Biochemist: Which surface of the target, a 2'-5' RNA ligase from Bacillaceae, does this minibinder cover?

The target sequence is MIYGIACFPSKTIQDMANTFRKRYDSRYELIPPHLTLMEPFELSPGEEEEAVQTMREIGKSIPPYPLHVYKVDSFHPKENKIFLKVDRHQHLQKLHQDLHQSWLGDRILTQKEFTPHITLCQDLRDDEHFDVLDQLKMTMTEETAYVDRMQLFYQLDNEAWTVYETIHLTGKEERSE

The starting binder is SLEDEIRFGPFNSRKLWQKIKARYTPEELAVFERAYMEARRQGLSAREAFLRAYLVLKALRQQ

Predicted structure:
């Protein structure tokens, strides 16, 4: 069965994303606004227990962190995907790294470069893509959310994603002086 | 039997899954995985969910 790991931004950021996702995101109905921490991977029945245990162990070492959206950007020409770019906070980076260094990293179906983002639009034709990109750049406002958890999702037969388990981030901030 | 192994034996989901994969079609395995995850979300243990999903597979073959 296909799984993924993501976190949800604040209601404010989700509402902002959904004002555009409803019209321009072909996956609007399948998954809410999110930041992907691990791209889709496969687990056999029963392995989800080990996955949750691994995520809990990682979550104990990662402090909650700010999720700061600061600009609108695009993955064109690789993909016609428009997104809110997320600042690469050190705890976010470490969370991504620790997940990928675990045994879960060996199960990823497609490896991608990590660019923290929240998708707003996808699968538009080039002419519409660029028009929408320009519009969104003019209307976006910077927002910061506080993220203290991540979710393990699995994909249903209808392609919708359902949360299986929520894992809290309970690490302590390292004092640097 | 495989049912008895799931119900009463040491629960090793990886070994049990390999046995099921060897016997059943991809379409039947999809039915198993759906039933398994539905049971897990209802709060059943991995063993109980595995058993319920296996019984669904057996019923498909008895048609």
């Amino acid at each position: 069965m296909i799984y993924g790991i993501a976190c949800f931004p604040s209601k404010t950021i989700q509402d902002m994303a959904n004002t555009f996702r409803k019209r321009y995101d072909s996956r609007y109905e399948l998954i809410p606004p999110h930041l992907t921490l691990m791209e889709p991977f496969e687990l056999s029945p029963g392995e989800e227990e080990e996955a949750v245990q691994t995520m809990r162990e990682i979550g104990k070492s990662i402090p909650p962190y700010p999720l700061h959206v600061y600009k609108v950007d695009s993955f064109h020409p690789k993909e016609n995907k428009i997104f809110l770019k997320v600042d690469r906070h050190q705890h976010l980076q470490k969370l991504h790294q620790d997940l990928h260094q675990s045994w879960l990293g060996d199960r990823i179906l497609t490896q991608k470069e990590f660019t923290p983002h929240i998708t707003l639009c996808q699968d538009l034709r080039d002419d519409e893509h660029f028009d929408v990109l320009d519009q969104l750049k003019m209307t976006m406002t910077e927002e910061t959310a506080y993220v203290d958890r991540m979710q393990l999702f699995y994909q249903l037969d209808n392609e919708a994603w359902t949360v299986y388990e929520t894992i809290h981030l309970t690490g302590k901030e390292e004092r640097s002086e | 039997s495989l049912e008895d192994e799931i119900r009463f034996g040491p629960f090793n989901s990886r070994k049990l899954w390999q046995k099921i994969k060897a016997r059943y079609t991809p379409e039947e395995l999809a039915v198993f995985e759906r039933a398994y995850m539905e049971a897990r979300r209802q709060g059943l243990s991995a063993r109980e969910a595995f058993l319920r999903a296996y019984l669904v597979l057996k019923a498909l073959r008895q048609q």

Structural biologist: It covers the target's S44–P45–G46 loop, the acidic helical stretch E47 to E50, and a neighboring patch formed by M1, Y154 and Y164, with D157 nearby. All structures and binding outcomes here are computed, not measured.

Biochemist: The first mutant changes the binder's S to P at position 13, R to E at 14, F to R at 32 and Y to Q at 36. On the target, S13 grazes P45 through E47, R14 pairs with E47 and E50, F32 rests on P45, and Y36 lies against P45 while hydrogen-bonding to E48 and the G46 backbone. What should we expect relative to the start?

Structural biologist: Binding is likely much impaired, with no reliable docking. Lost aromatic packing and a glutamate facing acidic residues are both plausible causes.

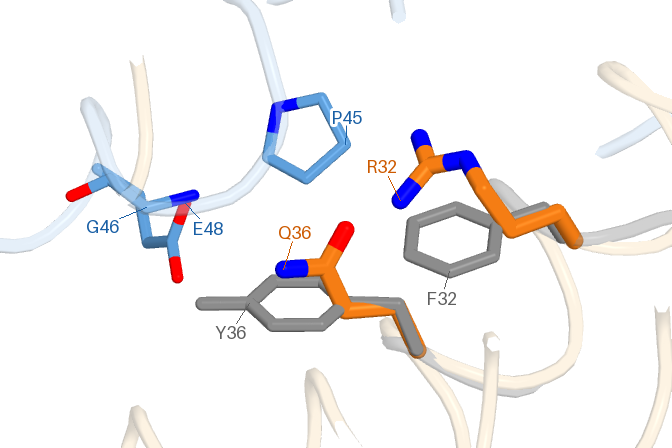
Y to Q at position 36 and F to R at 32, overlaid on the earlier pose near P45, G46 and E48, with old side chains gray, new ones orange and target residues blue. Here and below, any dashes link polar atoms that lie close in one sampled model; the text counts only contacts that most of the models share.

Biochemist: Take Y to V at position 36 and R to Y at 40. R40 forms salt bridges with target E48 and E49 and a hydrogen bond with Y164. Does binding stay intact?

Structural biologist: No, predicted binding falls sharply, and the pose is uncertain. Removing both a ring and a positive charge probably leaves the target's glutamates without partners.

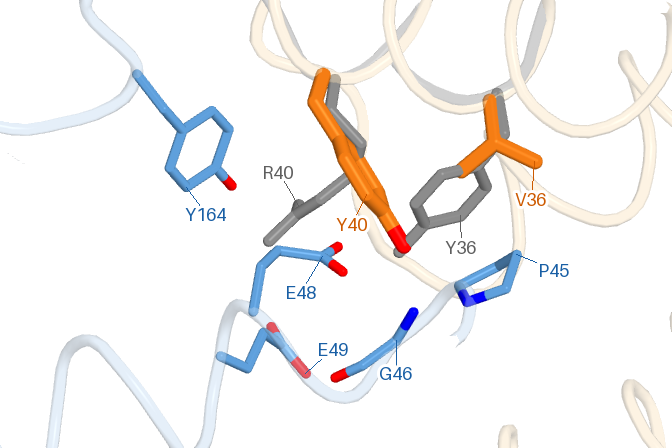
R to Y at position 40 and Y to V at 36, overlaid on the earlier pose near target P45, E48, E49 and Y164.

Biochemist: What's the outcome of E to K at position 33 with F to L at 50? E33 packs against target M1 and hydrogen-bonds to its backbone, while F50 touches P45.

Structural biologist: A predicted reduction, without a dependable pose. Lysine cannot accept a hydrogen bond and leucine lacks a flat face for proline, so either could contribute.

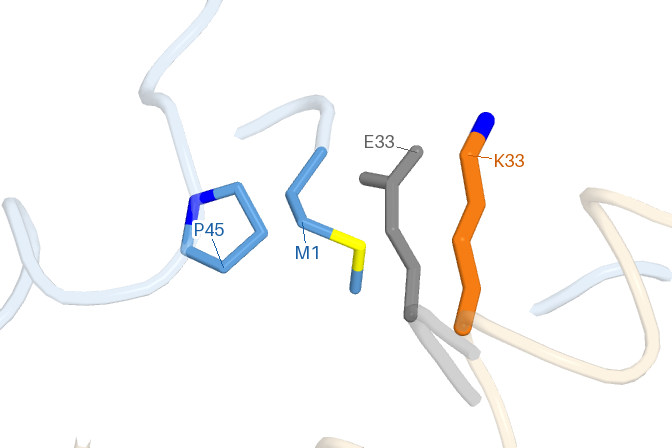
E to K at position 33, with target M1 and P45.

Biochemist: Give me the expectation for E to D at position 33 alone, at that same M1 contact.

Structural biologist: Likely impaired, with no convincing placement. Aspartate keeps the charge but is one carbon shorter, suggesting that reach matters here.

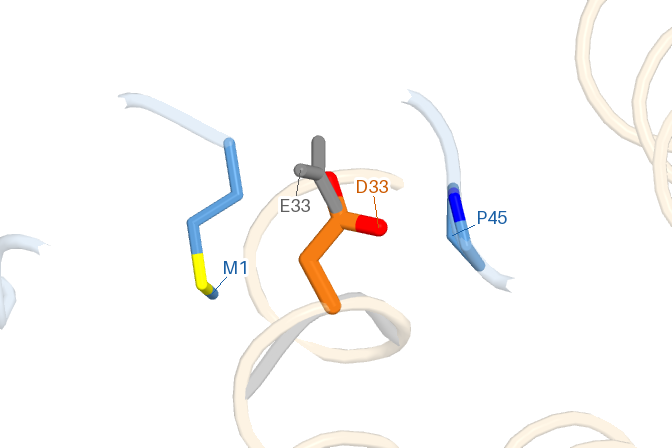
E to D at position 33, overlaid on the earlier pose beside target M1 and P45.

Biochemist: Does F to Y at position 50, the ring touching target P45, preserve binding?

Structural biologist: Yes, and predicted binding improves, making this the running best. Y50 keeps the packing and adds a hydrogen bond to the P45 backbone, while binder E33 now touches P45 too. The hydroxyl probably helps by engaging a backbone carbonyl without sacrificing the ring.

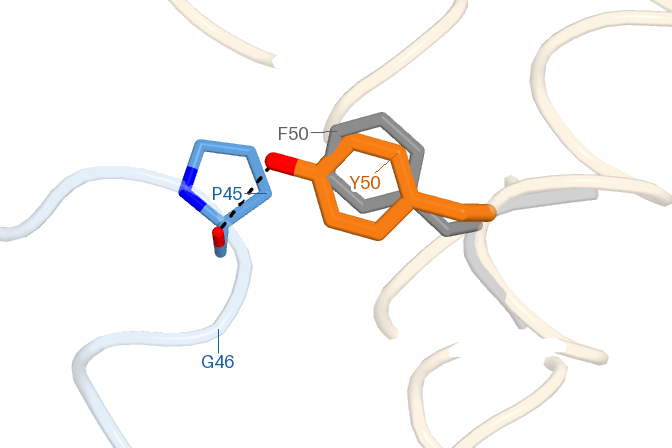
F to Y at position 50, with target P45 and G46.

Biochemist: What comes of W to L at position 17 with Y to F at 50? W17 covers target S44 and P45, and Y50 makes that backbone bond.

Structural biologist: A large predicted reduction, and no trustworthy pose. The reversal removes the helpful hydroxyl, and leucine presumably covers less of the loop than tryptophan.

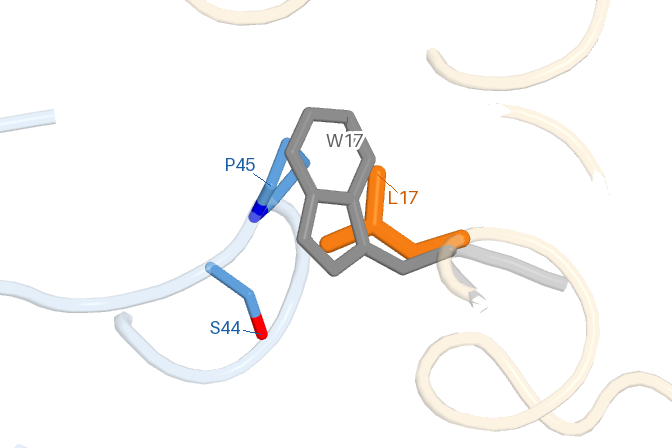
W to L at position 17, overlaid on the earlier pose at target S44 and P45.

Biochemist: How should M to F at position 37 compare with the running best? M37, on helix 3, nestles among target M1, E48, Y154 and Y164.

Structural biologist: Binding is likely far weaker. F37 still touches M1 and E48 but loses both tyrosines. Flexible methionine seems to fit where a rigid ring cannot.

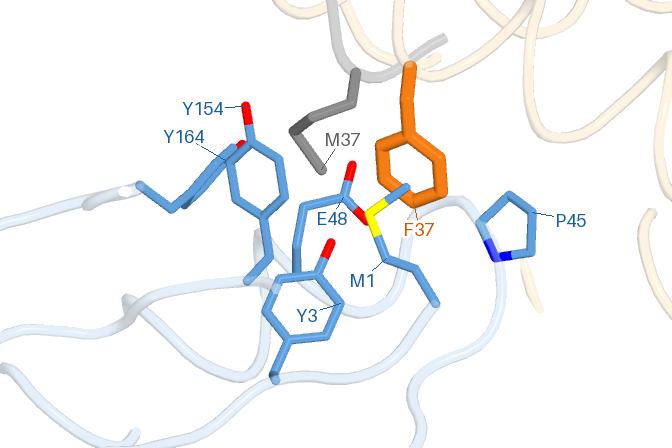
M to F at position 37, with target M1, E48, Y154 and Y164.

Biochemist: Consider E to K at position 33, R to N at 34, Y to L at 36 and A to F at 46. E33 and Y36 contact target M1 and the loop respectively, R34 pairs with D157, and A46 brushes E49. Does binding survive?

Structural biologist: No, it is predicted to suffer badly, with docking unresolved. A salt bridge and several hydrogen-bonding groups disappear together, so no single cause stands out.

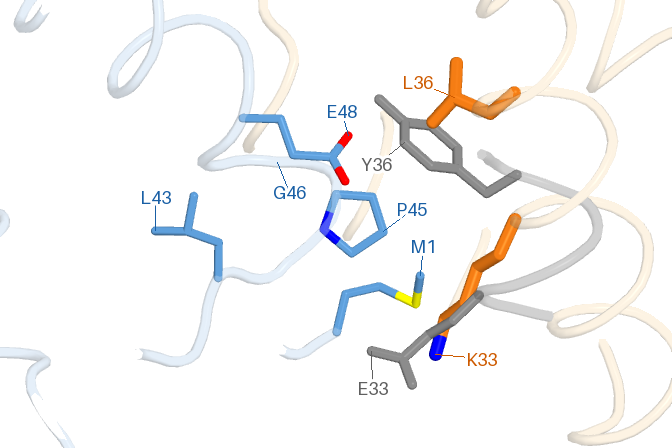
Y to L at position 36 and E to K at 33, with target M1, P45, G46 and E48.

Biochemist: What results from R to E at position 14, R to M at 41, A to R at 46 and Y to H at 50? The old residues meet target E47 and E50, Y154, E49 and P45, respectively.

Structural biologist: A steep predicted drop, with no settled pose. E14 may repel the acidic helix, and histidine may fall short of the backbone that tyrosine reaches.

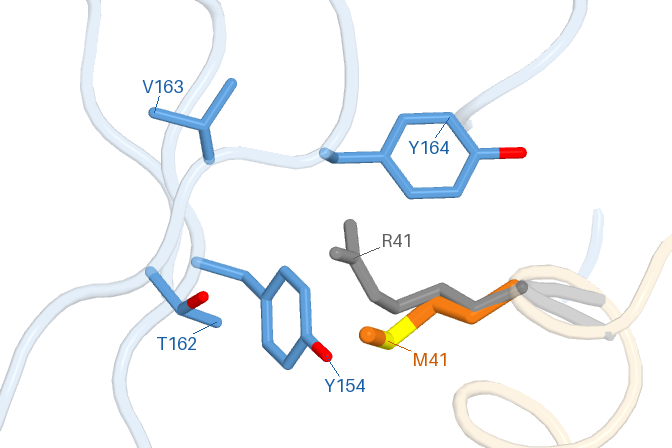
R to M at position 41, overlaid on the earlier pose near target Y154, V163 and Y164.

Biochemist: Give me the forecast for Y to A at position 36, against the target loop, with M to L at 37, against the target tyrosines.

Structural biologist: Likely much worse than the running best, with no credible placement. Alanine gives up both ring and hydroxyl, and branched leucine may fit differently from methionine.

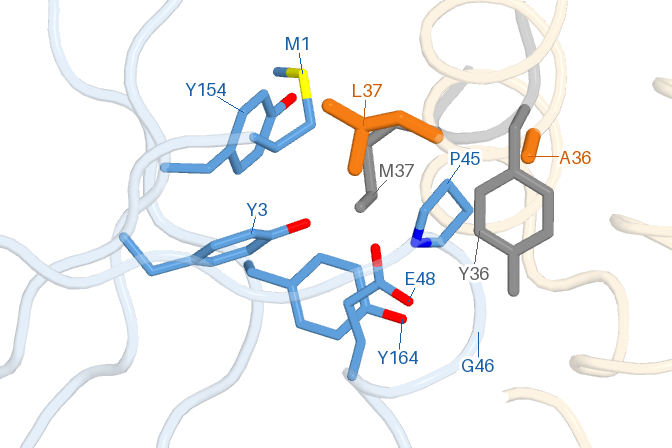
M to L at position 37 and Y to A at 36, with target M1, P45, E48, Y154 and Y164.

Biochemist: Is binding intact after W to Y at position 17, M to A at 37, R to E at 41 and Y to F at 50? W17 and Y50 touch the target loop, while M37 and R41 share Y154.

Structural biologist: No, predicted binding is heavily impaired and the pose is unreliable. Contact probably thins at both patches, though the contributions cannot be separated.

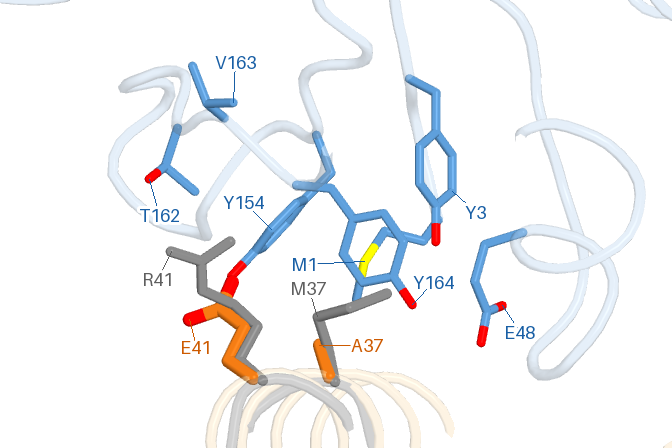
M to A at position 37 and R to E at 41, overlaid on the earlier pose near target M1, Y154 and Y164.

Biochemist: What's the outcome of F to Y at position 32, on target P45, with R to K at 34, paired with D157?

Structural biologist: A large predicted reduction. K34 keeps the salt bridge, but Y32 makes no consistent target contact. That points tentatively to a poorly accommodated hydroxyl, although neither substitution appears alone.

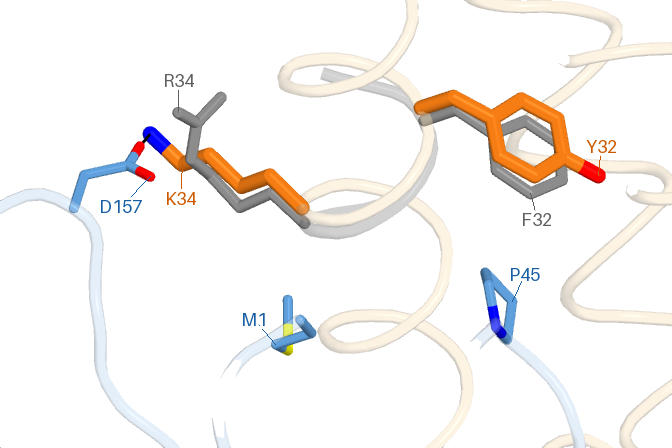
R to K at position 34 and F to Y at 32, with target M1, P45 and D157.

Biochemist: What is expected of Y to V at position 36 by itself? The tyrosine contacts target P45, G46 and E48.

Structural biologist: Binding is likely severely impaired, with no clear docking. This isolates position 36: short, nonpolar valine presumably replaces neither the broad packing nor the hydrogen bonds.

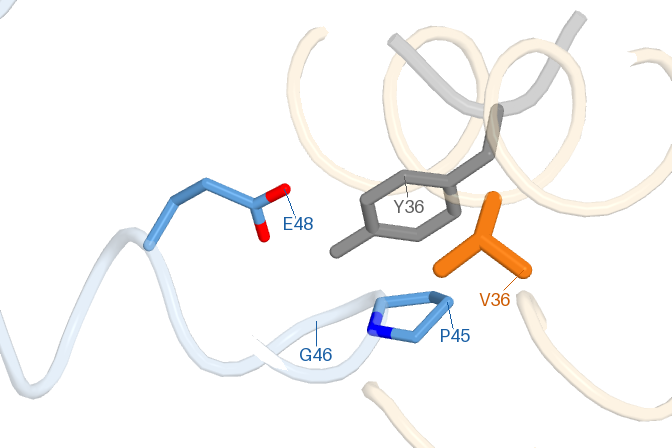
Y to V at position 36, with target P45, G46 and E48.

Biochemist: Does binding hold with W to L at position 17, R to Y at 34, M to L at 37 and R to N at 41? W17 meets the target loop, R34 meets D157, and both others touch Y154.

Structural biologist: No, the prediction is far poorer, and the binder's position is uncertain. Reduced packing and the missing partner for D157 may both count.

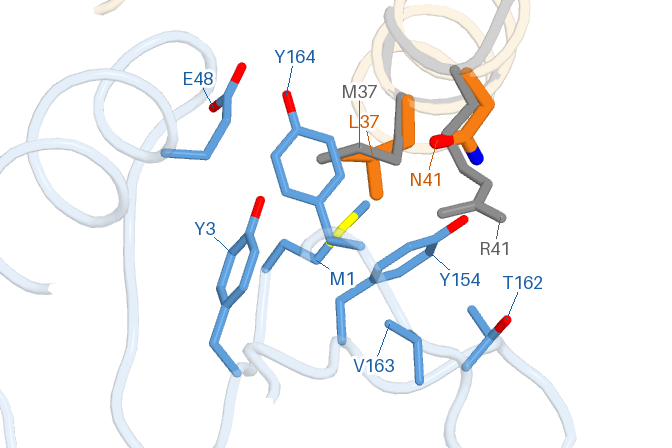
M to L at position 37 and R to N at 41, overlaid on the earlier pose near target M1, Y154 and Y164.

Biochemist: What follows from S to N at position 13, R to K at 34, M to Y at 37 and R to K at 40? S13 skims the target loop, the arginines pair with D157, E48 and E49, and M37 contacts M1 and the tyrosines.

Structural biologist: A major predicted loss, with no firm pose. The charges are conserved, so I suspect the ring at 37, given phenylalanine's result there.

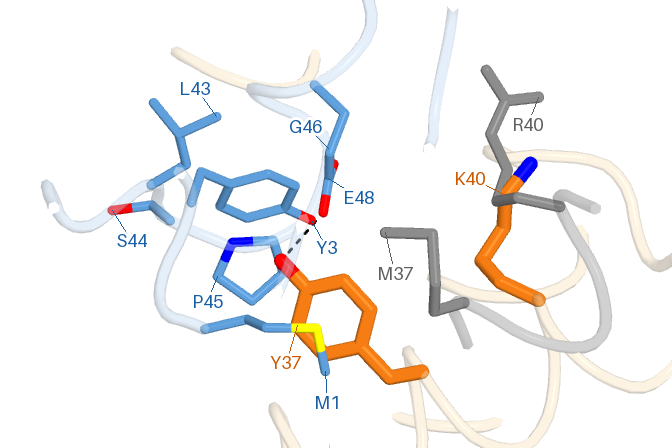
M to Y at position 37 and R to K at 40, with target M1, Y3, P45 and E48.

Biochemist: How should Y to L at position 36 fare alone, at target P45, G46 and E48?

Structural biologist: Likely far below the running best, again without reliable docking. Leucine is larger than valine, yet greasy bulk apparently cannot replace a flat ring with a polar tip.

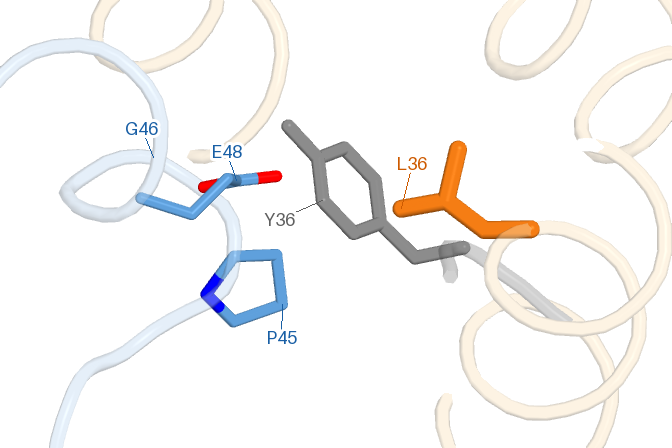
Y to L at position 36, with target P45, G46 and E48.

Biochemist: Do F to W at position 11 and R to K at 40 leave binding intact? F11 sits in a binder loop with no lasting target contact, and R40 bridges target E48 and E49.

Structural biologist: Yes, predicted binding improves, and both carry forward into the running best. W11 also makes no lasting contact, while K40 keeps the E49 salt bridge and loses the one to E48. Those contacts don't explain the gain.

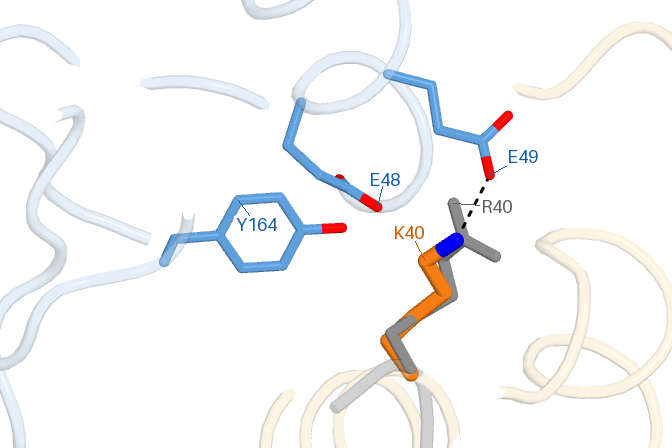
R to K at position 40, with target E48, E49 and Y164.

Biochemist: What's the outcome of R to E at position 14, W to R at 17, E to D at 33 and M to D at 37? R14 pairs with target E47 and E50, W17 covers the loop, and E33 and M37 both touch M1.

Structural biologist: A large predicted reduction, with no dependable placement. Charges replace two packing residues and E14 faces glutamates, all plausibly costly.

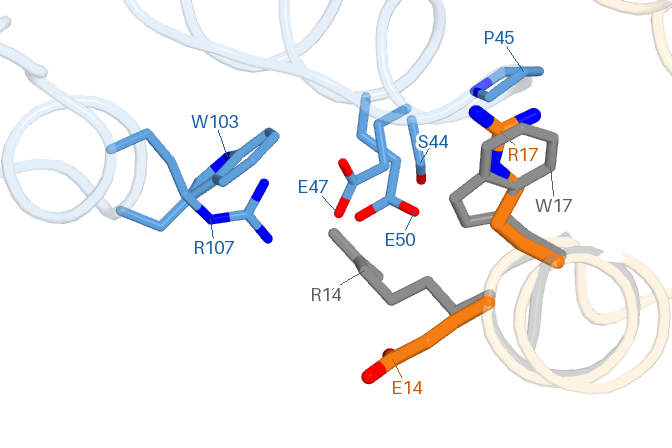
R to E at position 14 and W to R at 17, overlaid on the earlier pose near target S44, P45, E47 and E50.

Biochemist: What is expected from F to N at position 8, A to K at 30, R to L at 41 and A to S at 46? F8 and A30 lack steady target contacts, R41 now only grazes Y154, and A46 brushes E49.

Structural biologist: Likely improved, so all four join the running best. S46 hydrogen-bonds to target E49, L41 grazes Y164, and N8 and K30 remain uninvolved. Binder Y36 gains packing against M1, while E33 loses its backbone bond there. Serine's hydroxyl may help, but its effect isn't isolated.

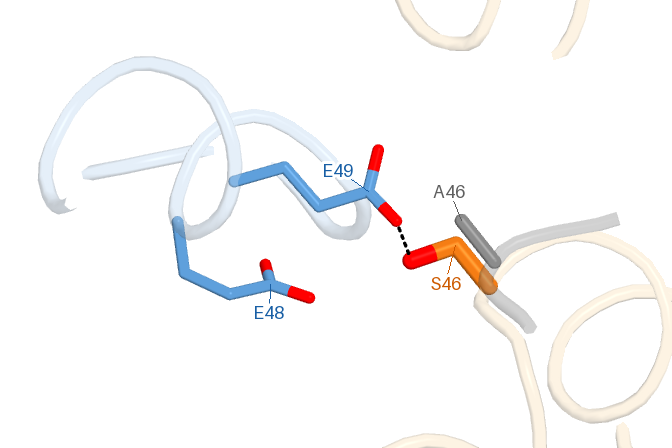
A to S at position 46, with target E48 and E49.

Biochemist: Which design comes out best overall?

Structural biologist: That last mutant, which carries N8, W11, K30, K40, L41, S46 and Y50. It has a confidently modelled interface and is predicted to bind far better than the start.

Its sequence is SLEDEIRNGPWNSRKLWQKIKARYTPEELKVFERAYMEAKLQGLSSREAYLRAYLVLKALRQQ

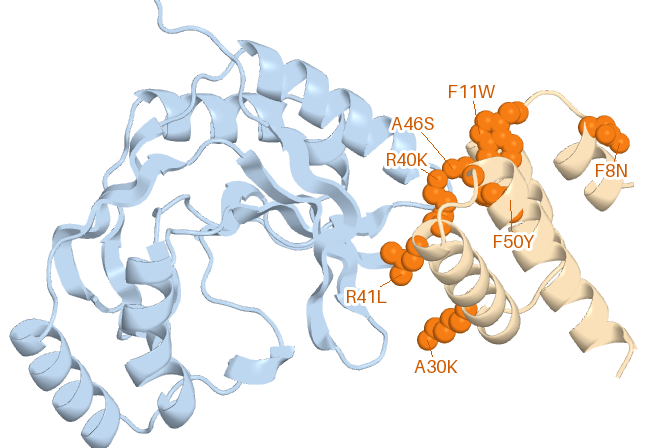
The final complex, with the target pale blue, the binder pale orange and side chains that differ from the start as orange spheres.

Biochemist: What does this target want from a binder?

Structural biologist: The predictions favor aromatic side chains around target P45, with hydroxyls where they can find partners. Single substitutions support tyrosine at binder positions 36 and 50, flexible methionine at 37 against M1, Y154 and Y164, and glutamate over aspartate at 33. Combined substitutions suggest, less firmly, keeping W17 and F32 on the loop, positive charges at 14, 34 and 40 opposite the target's acidic residues, and serine at 46 beside E49. The predictions argue against aliphatic replacements at 36, a ring at 37 and a shorter side chain at 33, and probably against a hydroxyl at 32 or negative charge at 14.